# Fitting a nanobody to a mixed polar and hydrophobic site on an SIS domain protein

A surface that mixes hydrocarbon with charge poses an awkward problem. Covering its nonpolar side chains releases ordered water, but any polar group buried along the way needs a replacement hydrogen-bond partner. The site in question, on an SIS domain-containing protein from Candidatus Koribacter versatilis, was such a surface, and the binder was a 119-residue nanobody (VHH).

Target sequence: MCQAIGRKLDSTRKETVMATAVYFNPVRTQFDWHRRIVDSLGLHFVATASVTETLHFMEEKFVSLVLLSNSGGYGLEDAAFPIKARHTDTKVVVLASNQAPDRLPDHVDAWICVADHEDIVRERLRAFAGSEVAVS

Starting nanobody: QVQLAETGGGLVQPGGARTLSCAASESISRFFTMGWYRQAPGKPRELVAEIFKSGNTNYGDSLKGRFTISRDNAANTVNLQMNNLAPEDTALYYCNALSLEDGEVSEYWGQGTQVTVSS

This is the structural model for those sequences.
Amino acid sequence: MCQAIGRKLDSTRKETVMATAVYFNPVRTQFDWHRRIVDSLGLHFVATASVTETLHFMEEKFVSLVLLSNSGGYGLEDAAFPIKARHTDTKVVVLASNQAPDRLPDHVDAWICVADHEDIVRERLRAFAGSEVAVS
Amino acid sequence: QVQLAETGGGLVQPGGARTLSCAASESISRFFTMGWYRQAPGKPRELVAEIFKSGNTNYGDSLKGRFTISRDNAANTVNLQMNNLAPEDTALYYCNALSLEDGEVSEYWGQGTQVTVSS
Repeated sequence: MCQAIGRKLDSTRKETVMATAVYFNPVRTQFDWHRRIVDSLGLHFVATASVTETLHFMEEKFVSLVLLSNSGGYGLEDAAFPIKARHTDTKVVVLASNQAPDRLPDHVDAWICVADHEDIVRERLRAFAGSEVAVS
Repeated sequence: QVQLAETGGGLVQPGGARTLSCAASESISRFFTMGWYRQAPGKPRELVAEIFKSGNTNYGDSLKGRFTISRDNAANTVNLQMNNLAPEDTALYYCNALSLEDGEVSEYWGQGTQVTVSS
């Protein structure tokens, strides 16, 4: 039937699997804005609501970026610590409406204020998106 | 190795309350999180609540208002208090626990306890 090699492997050598960004938001608030920004970076967007769910997904898929909401009843280190300890190369970035603290929480790579203009938020996130993934 | 045992399930009338308990064969202090999940027939397993070693908690959707997770270090259990139960809460409830040692995450699940809310 159709060729299995289709446009995924066309002349531009886009041989990599799209990397995934996980948005961990235990409060389950609206995240259409977050999805739109992540999509614009060429990343596959996934939302999770628990640390267990997040770690499960990360064992099965390549996740280059974990975005933490600063909402909910957990401390940021409660999620960041196990994620970073298990997946040391994954970037953990806090998206928050308030200013970054003077010192980043342990195991967090960046704090990005989402009150900044969307273009600024996108460009800051681009630095953490990862560019390529070897497919095995 | 690690065993988790859920108790407290059963039949309950709408509006009723019930406490589920998860006993662990090892000290619950070794787990960075323990939690309760539930699965109704034909639906995926979903988060009910999780509690971290720090004491912080995380609840699924609107369950926070009716359900409360707590840790009892003396009894070595993690408990789920469920109030104002409704038929949509009918499910198999699972306890889980996650540990992290030397960069390895280990995940443990109980066999589940059934909660059935009927008229």

Numbering is sequential along each chain and follows no antibody scheme. All structures and binding changes here came from a computational model that judged predicted interfaces, and none was measured.

At the start, the nanobody's CDR2 lay against the target's Val51, Tyr74 and Asp78, while CDR1 and CDR3 covered helical surface around the target's Leu55, Phe81 and Pro82. Each variant was compared with the parent sequence, meaning the best design up to that point. Substitutions always refer to the nanobody.

## Phe32Tyr

Once Phe32Tyr was introduced, the nanobody became a tighter binder in the prediction. In CDR1, Phe32 had rested against the target's Leu55 and Pro82. Tyrosine kept Pro82, traded Leu55 for Asp78 and Phe81, and hydrogen-bonded to the Asp78 backbone. Its hydroxyl probably anchored the ring while preserving nonpolar burial. This variant became the parent sequence.

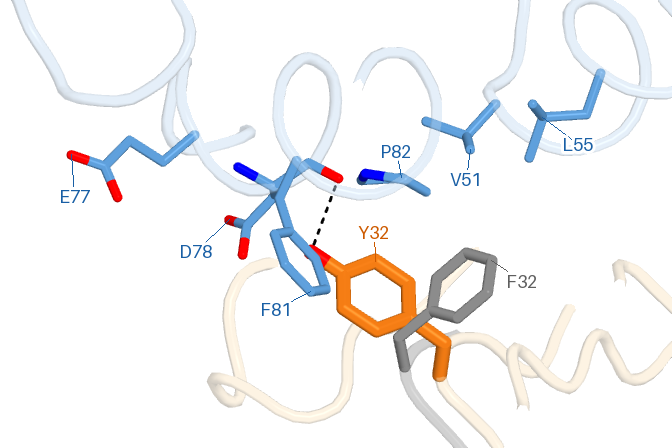
Phe32Tyr near target Leu55, Asp78, Phe81 and Pro82, with the old side chain gray, the new one orange and target residues blue. Here and below, any dashes link polar atoms that lie close in one sampled model; the text goes by what most predictions agree on, which may be fewer bonds.

## Tyr32Phe, Thr33Ala and Ser99Arg

With Tyr32Phe, Thr33Ala and Ser99Arg, the predicted association seemed to deteriorate. Phe32 covered the same target residues as tyrosine but could not bond to the Asp78 backbone. Thr33 had only grazed the target's Thr52, and neither Ala33 nor either residue at 99 made a lasting contact. The missing hydroxyl was the likeliest cause, though the other substitutions may have contributed. Tyr32 stayed.

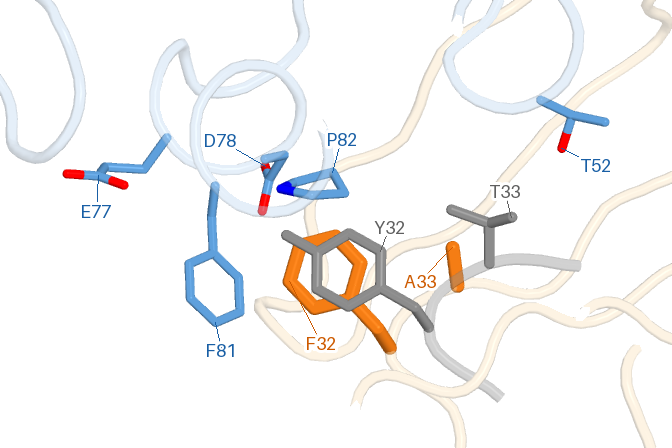
Tyr32Phe and Thr33Ala beside target Thr52, Asp78, Phe81 and Pro82.

## Asn58Phe

Asn58Phe was predicted to bind far more loosely than the parent sequence and was dropped. In CDR2, Asn58 had touched the target's Pro26 and Tyr74 and hydrogen-bonded to the Ala49 backbone. The variant could not be placed reliably, so its contacts were unknown. Phenylalanine cannot make that bond, and its ring may have been crowded in this CDR2.

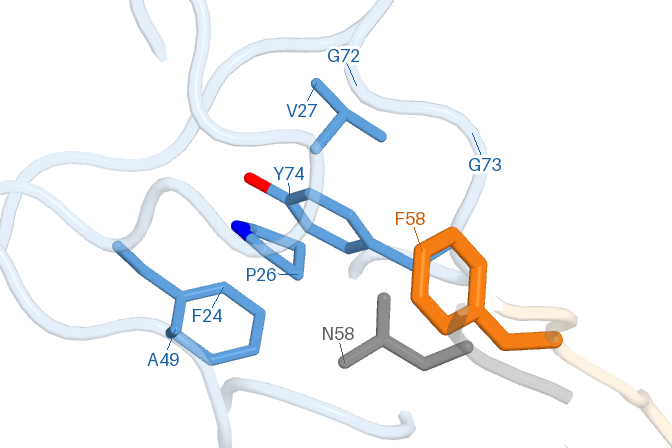
Asn58Phe near target Phe24, Pro26, Ala49 and Tyr74.

## Phe52Leu, Asn56Leu and Leu98Lys

For Phe52Leu, Asn56Leu and Leu98Lys, the computed verdict was strongly unfavorable, and none was kept. Phe52 had covered the target's Val51, Tyr74 and Asp78, Asn56 had bonded to Asp78, and Leu98 had met Thr52 and Leu55. No dependable complex emerged. Removing a carboxylate's partner or putting a charge beside a leucine could each be costly, but the effects were inseparable.

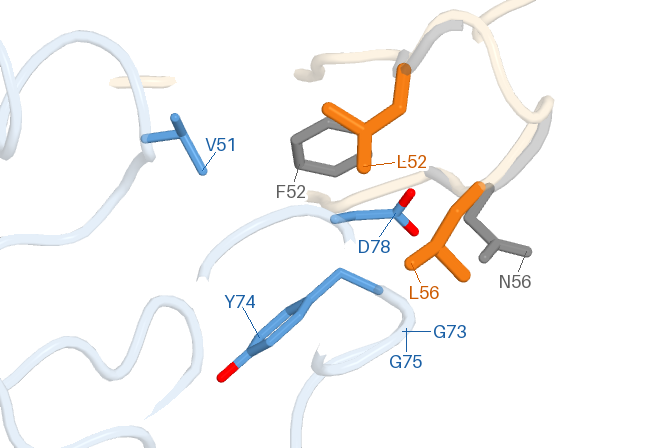
Phe52Leu and Asn56Leu, laid onto the earlier design's pose, near target Val51, Tyr74 and Asp78.

## Val105Ile

Once Val105Ile was introduced, modelled binding became neither tighter nor weaker. Val105 in CDR3 had touched the target's Leu55 and Arg86, whereas isoleucine touched only Arg86. The extra carbon apparently found nothing useful to cover in this arrangement, and the parent sequence retained valine.

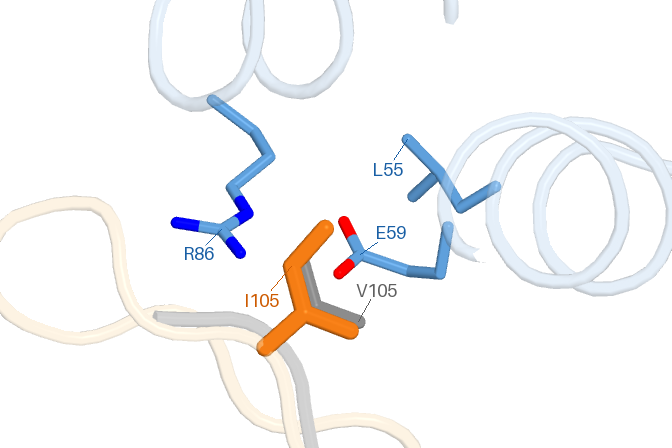
Val105Ile beside target Leu55, Glu59 and Arg86.

## Leu100Ile

With Leu100Ile, the computed association seemed to weaken. Leu100 in CDR3 had spanned the target's Phe81, Pro82 and Ala85. Isoleucine missed Ala85, and the nanobody's Leu98 and Val105 both lost the target's Leu55. Since these isomers are similarly hydrophobic, shape was the probable issue: branching closer to the backbone may have suited the patch less well. Leucine stayed.

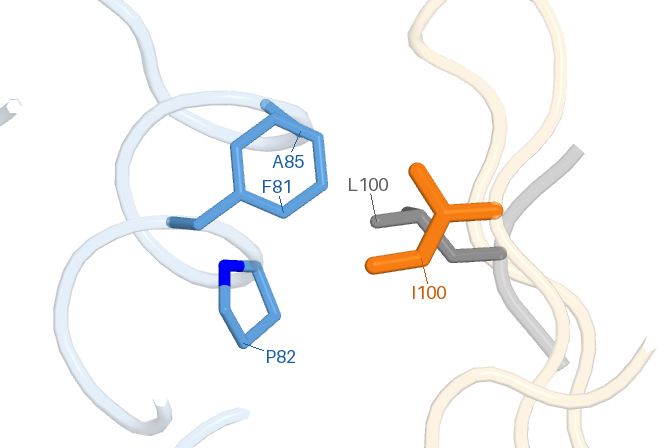
Leu100Ile against target Phe81, Pro82 and Ala85.

## Asn96His, Val105Gly and Glu107Arg

The variant with Asn96His, Val105Gly and Glu107Arg was likely a much looser binder, by prediction, and was discarded. Asn96 had hydrogen-bonded to the target's Thr52, Glu107 had bonded to His56, and Val105 had covered Leu55 and Arg86. The new binding geometry was uncertain. Changing an amide, deleting a side chain and reversing a charge together left no way to apportion the damage.

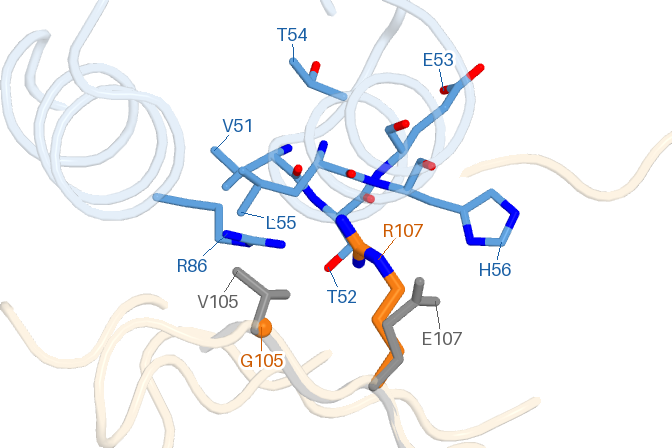
Glu107Arg and Val105Gly, laid onto the earlier design's pose, near target Leu55, His56 and Arg86.

## Glu50Asn, Thr57Ser and Glu107His

Looking at Glu50Asn, Thr57Ser and Glu107His, the predicted verdict was heavily unfavorable, so the parent sequence stood. Glu50 had bonded to the backbone of the target's Val51, and Glu107 to His56, while Thr57 bonded to Tyr74 through main-chain atoms alone. With no trustworthy model of the complex, I could only suspect the two lost carboxylates, since serine could in principle keep the backbone bond.

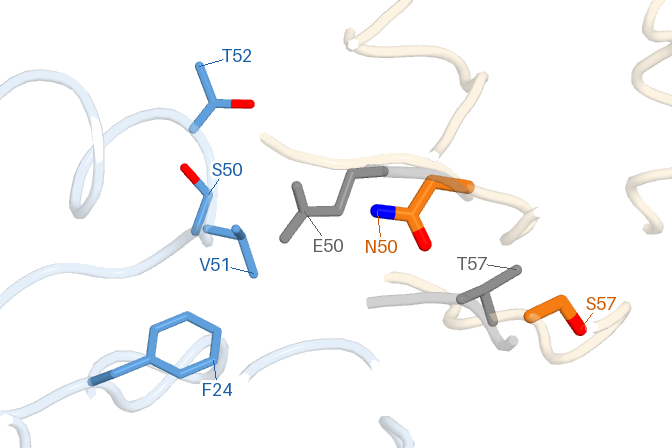
Glu50Asn and Thr57Ser near target Ser50, Val51 and Thr52.

## Leu100Tyr

Once Leu100Tyr was introduced, the nanobody became a much weaker binder in the model. Tyrosine reached the target's Phe81 and Ala85 but lost Pro82, and the nanobody's Leu98 slipped off the target's Leu55. A long, flat ring presumably fitted this helical surface poorly, and its hydroxyl found no partner on the target. Leu100 remained.

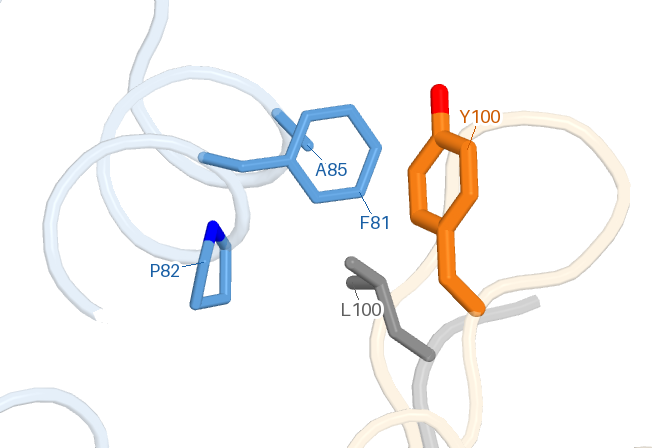
Leu100Tyr against target Phe81, Pro82 and Ala85.

## Thr57Leu

With Thr57Leu, the predicted association seemed to hold. Both residues made the same backbone-to-backbone hydrogen bond with the target's Tyr74. Such a bond needs no particular side chain, which probably explained the indifference. With nothing gained, threonine stayed.

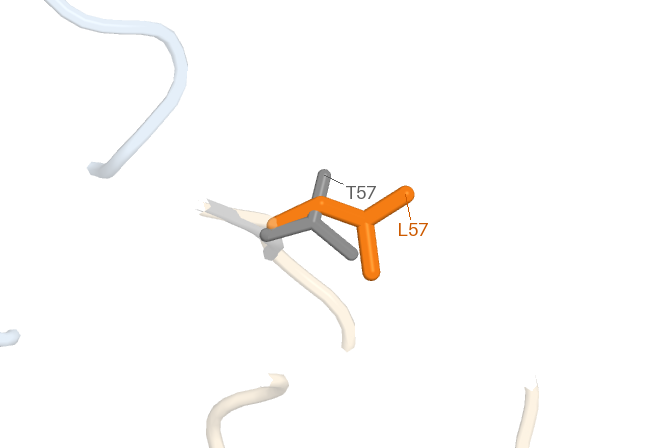
Thr57Leu, with no target residue close enough to be drawn.

## Tyr32Trp

Tyr32Trp came out roughly on par with the parent sequence in predicted binding. Tryptophan reproduced tyrosine's contacts with the target's Asp78, Phe81 and Pro82, including the Asp78 backbone bond. Its indole NH can donate a hydrogen bond much as a hydroxyl does, suggesting that either donor-bearing ring would serve. The nanobody's Leu98 and Val105 lost the target's Leu55 without evident net cost. Tyrosine was retained.

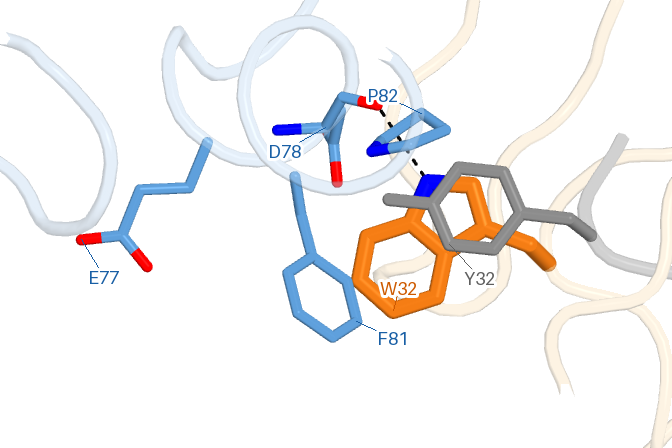
Tyr32Trp beside target Asp78, Phe81 and Pro82.

## Asn58Tyr, Gly103Asp and Glu104Thr

For Asn58Tyr, Gly103Asp and Glu104Thr, the modelled verdict was sharply unfavorable, and all were dropped. Gly103 and Glu104 had only skimmed the target around Arg86, whereas Asn58 had bonded to the Ala49 backbone. The variant lacked a credible docked structure. This echoed Asn58Phe, another ring in the same CDR2, although replacing a loop glycine could also have distorted CDR3.

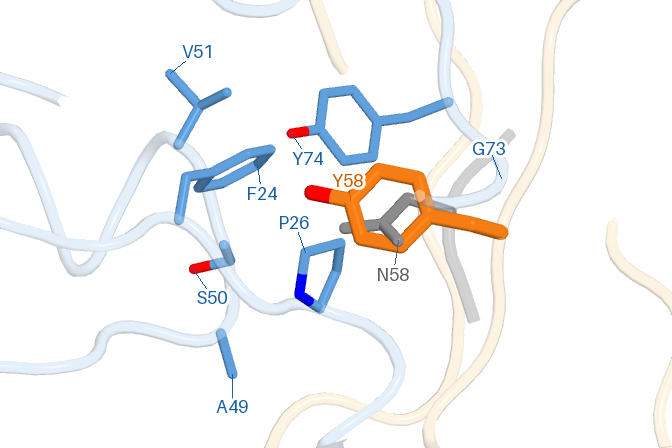
Asn58Tyr near target Phe24, Pro26, Ala49 and Tyr74.

## Phe52Leu, Leu100Gln and Glu104Asp

Once Phe52Leu, Leu100Gln and Glu104Asp were introduced, predicted binding became far weaker, and the parent sequence was unchanged. The complex was too uncertain for contacts to be read. Leucine offered less surface than Phe52 toward the target's Val51 and Tyr74, and glutamine put a polar amide where Leu100 had covered Phe81, Pro82 and Ala85. Either could have mattered more than shortening the peripheral Glu104.

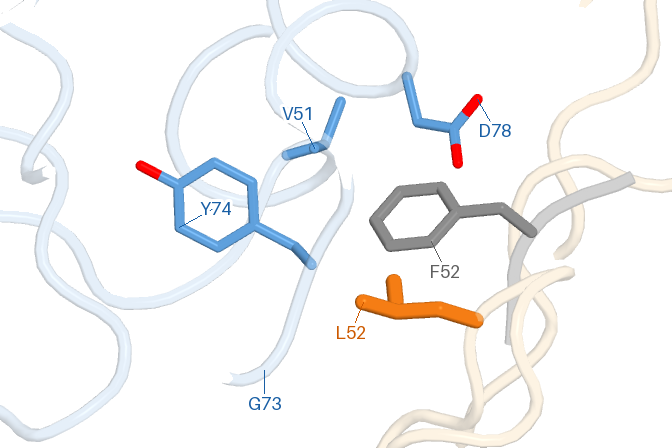
Phe52Leu near target Val51, Tyr74 and Asp78.

## Phe52Tyr, Asn58Gln and Gly103Ser

With Phe52Tyr, Asn58Gln and Gly103Ser, the computed association seemed to deteriorate badly. Tyr52 and Gln58 both lost the target's Tyr74, and Gln58 also lacked the Ala49 backbone bond. Ser103 remained marginal. The nanobody's Glu50 lost the target's Ser50 and Val51, suggesting a displaced CDR2, for which new framework contacts with the target's Thr52 apparently did not compensate. None was carried forward.

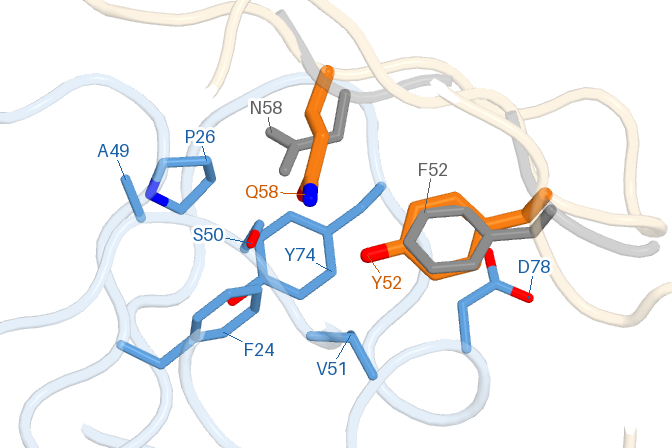
Asn58Gln and Phe52Tyr near target Pro26, Val51, Tyr74 and Asp78.

## Phe52Leu, Asn58Phe and Val105Ile

The variant with Phe52Leu, Asn58Phe and Val105Ile was predicted to bind more tightly and became the parent sequence. Leu52 kept the target's Val51 and Asp78 but released Tyr74. Phe58 gave up the Ala49 bond and nestled among the target's Phe24, Pro26, Ser50, Val51 and Tyr74. Ile105 added Glu59 to its Leu55 and Arg86 contacts. The nanobody's Glu50 gained a bond to the target's Thr52 backbone, while framework Tyr37 and Leu47 left the target's Ser50.

None of these substitutions had helped in earlier variants. My inference was that shrinking residue 52 made room for a ring at 58, which in turn covered surface that leucine left exposed. That pair was never tested on its own, however.

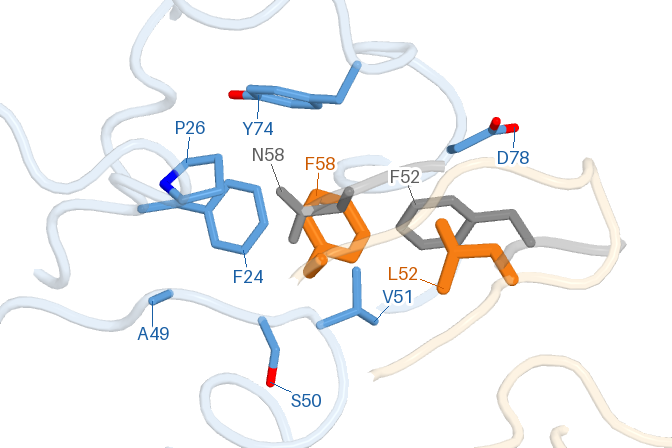
Asn58Phe and Phe52Leu near target Phe24, Pro26, Val51, Tyr74 and Asp78.

## Asn56Tyr, Phe58Met and Leu100Phe

Looking at Asn56Tyr, Phe58Met and Leu100Phe, the predicted verdict was very unfavorable, and they were discarded. Tyr56 exchanged the bond to the target's Asp78 for one to the Gly72 backbone, with nearby loop contacts. Met58 kept only the target's Pro26 and Ser50, and the nanobody's Leu52 lost Val51 and Asp78. Phe100 met the target's Phe81 but lost Pro82, as Tyr100 had. Each change plausibly hurt, though none was isolated.

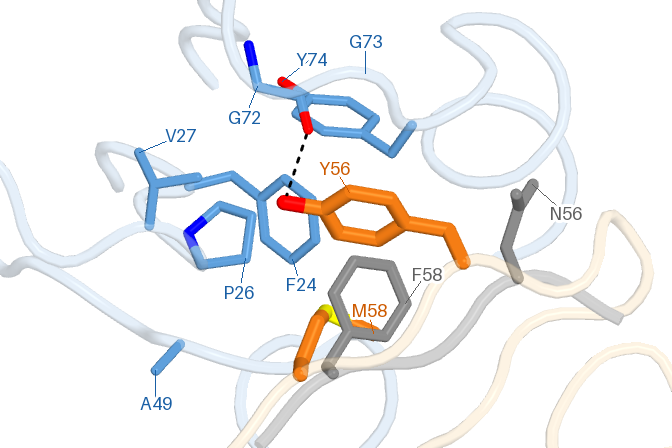
Phe58Met and Asn56Tyr near target Phe24, Pro26, Gly72 and Tyr74.

## Tyr32Glu

Once Tyr32Glu was introduced, the nanobody was expected to bind more weakly. Glutamate kept the target's Phe81 but lost Pro82 and the Asp78 backbone bond. A carboxylate cannot donate to a backbone carbonyl, and the target's nearby Glu77 and Asp78 may have repelled it. Tyr32 stayed.

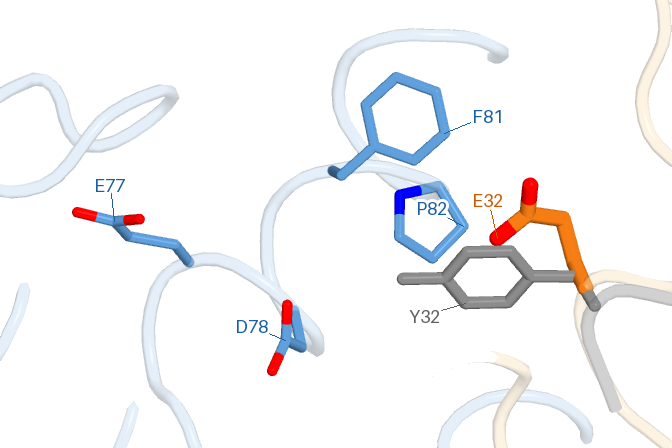
Tyr32Glu beside target Glu77, Asp78, Phe81 and Pro82.

## Ile105Val

With Ile105Val, the modelled association seemed to worsen. Valine retained the target's Arg86 but lost Leu55 and Glu59, and the backbone of the nanobody's Gly103 no longer bonded to Arg86. Isoleucine therefore contributed in this parent sequence despite being neutral earlier, perhaps because the remodelled CDR2 had subtly changed how CDR3 sat. It was kept.

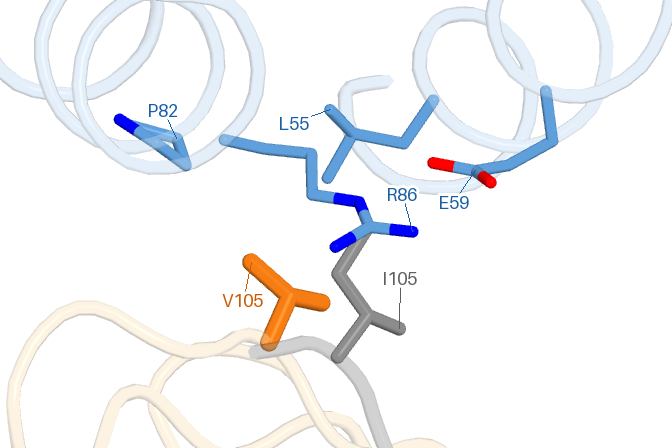
Ile105Val beside target Leu55, Glu59 and Arg86.

## The resulting design and what the target wants

The best design carried Phe32Tyr, Phe52Leu, Asn58Phe and Val105Ile. Its predicted binding was far better than that of the starting nanobody, and its interface was modelled with confidence.

Final nanobody: QVQLAETGGGLVQPGGARTLSCAASESISRFYTMGWYRQAPGKPRELVAEILKSGNTFYGDSLKGRFTISRDNAANTVNLQMNNLAPEDTALYYCNALSLEDGEISEYWGQGTQVTVSS

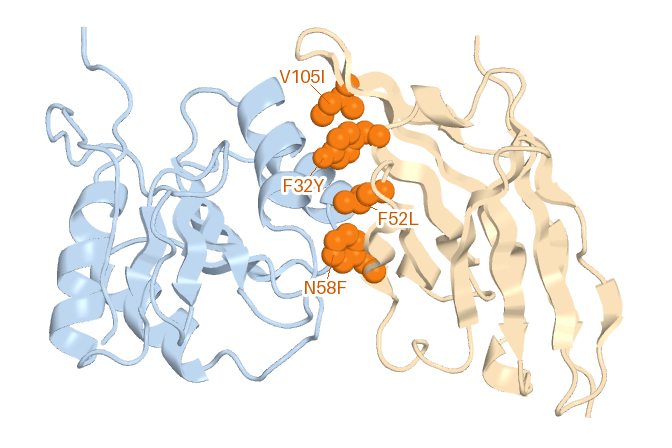
The whole final complex, with the target pale blue, the nanobody pale orange and the side chains that differ from the start as orange spheres.

The predictions favored an aromatic hydrogen-bond donor at nanobody position 32, covering the target's Phe81 and Pro82 while bonding to the Asp78 backbone. Tyrosine and tryptophan both served, while phenylalanine and glutamate did less well. In CDR2 they favored Phe58 accompanied by the smaller Leu52, filling the surface around the target's Phe24, Pro26, Val51 and Tyr74. In CDR3 they favored Leu100 over the target's Pro82 and Ala85 and, with that CDR2, Ile105 reaching Leu55, Glu59 and Arg86.

Polar contacts framed this core. The nanobody's Glu50 bonded to the target's Val51 and Thr52, its Ser54 and Asn56 to the target's Asp78, and its Glu107 to the target's His56, while its Glu104 formed a salt bridge with the target's Arg86. None was substituted alone, so keeping them was prudent rather than proven. Position 57 tolerated leucine.

The predictions argued against an acid at 32, a ring or beta-branched side chain at 100, and a ring at 58 while Phe52 remained. They also favored judging neighboring positions together, since a substitution that fared badly alone ended up in the best design.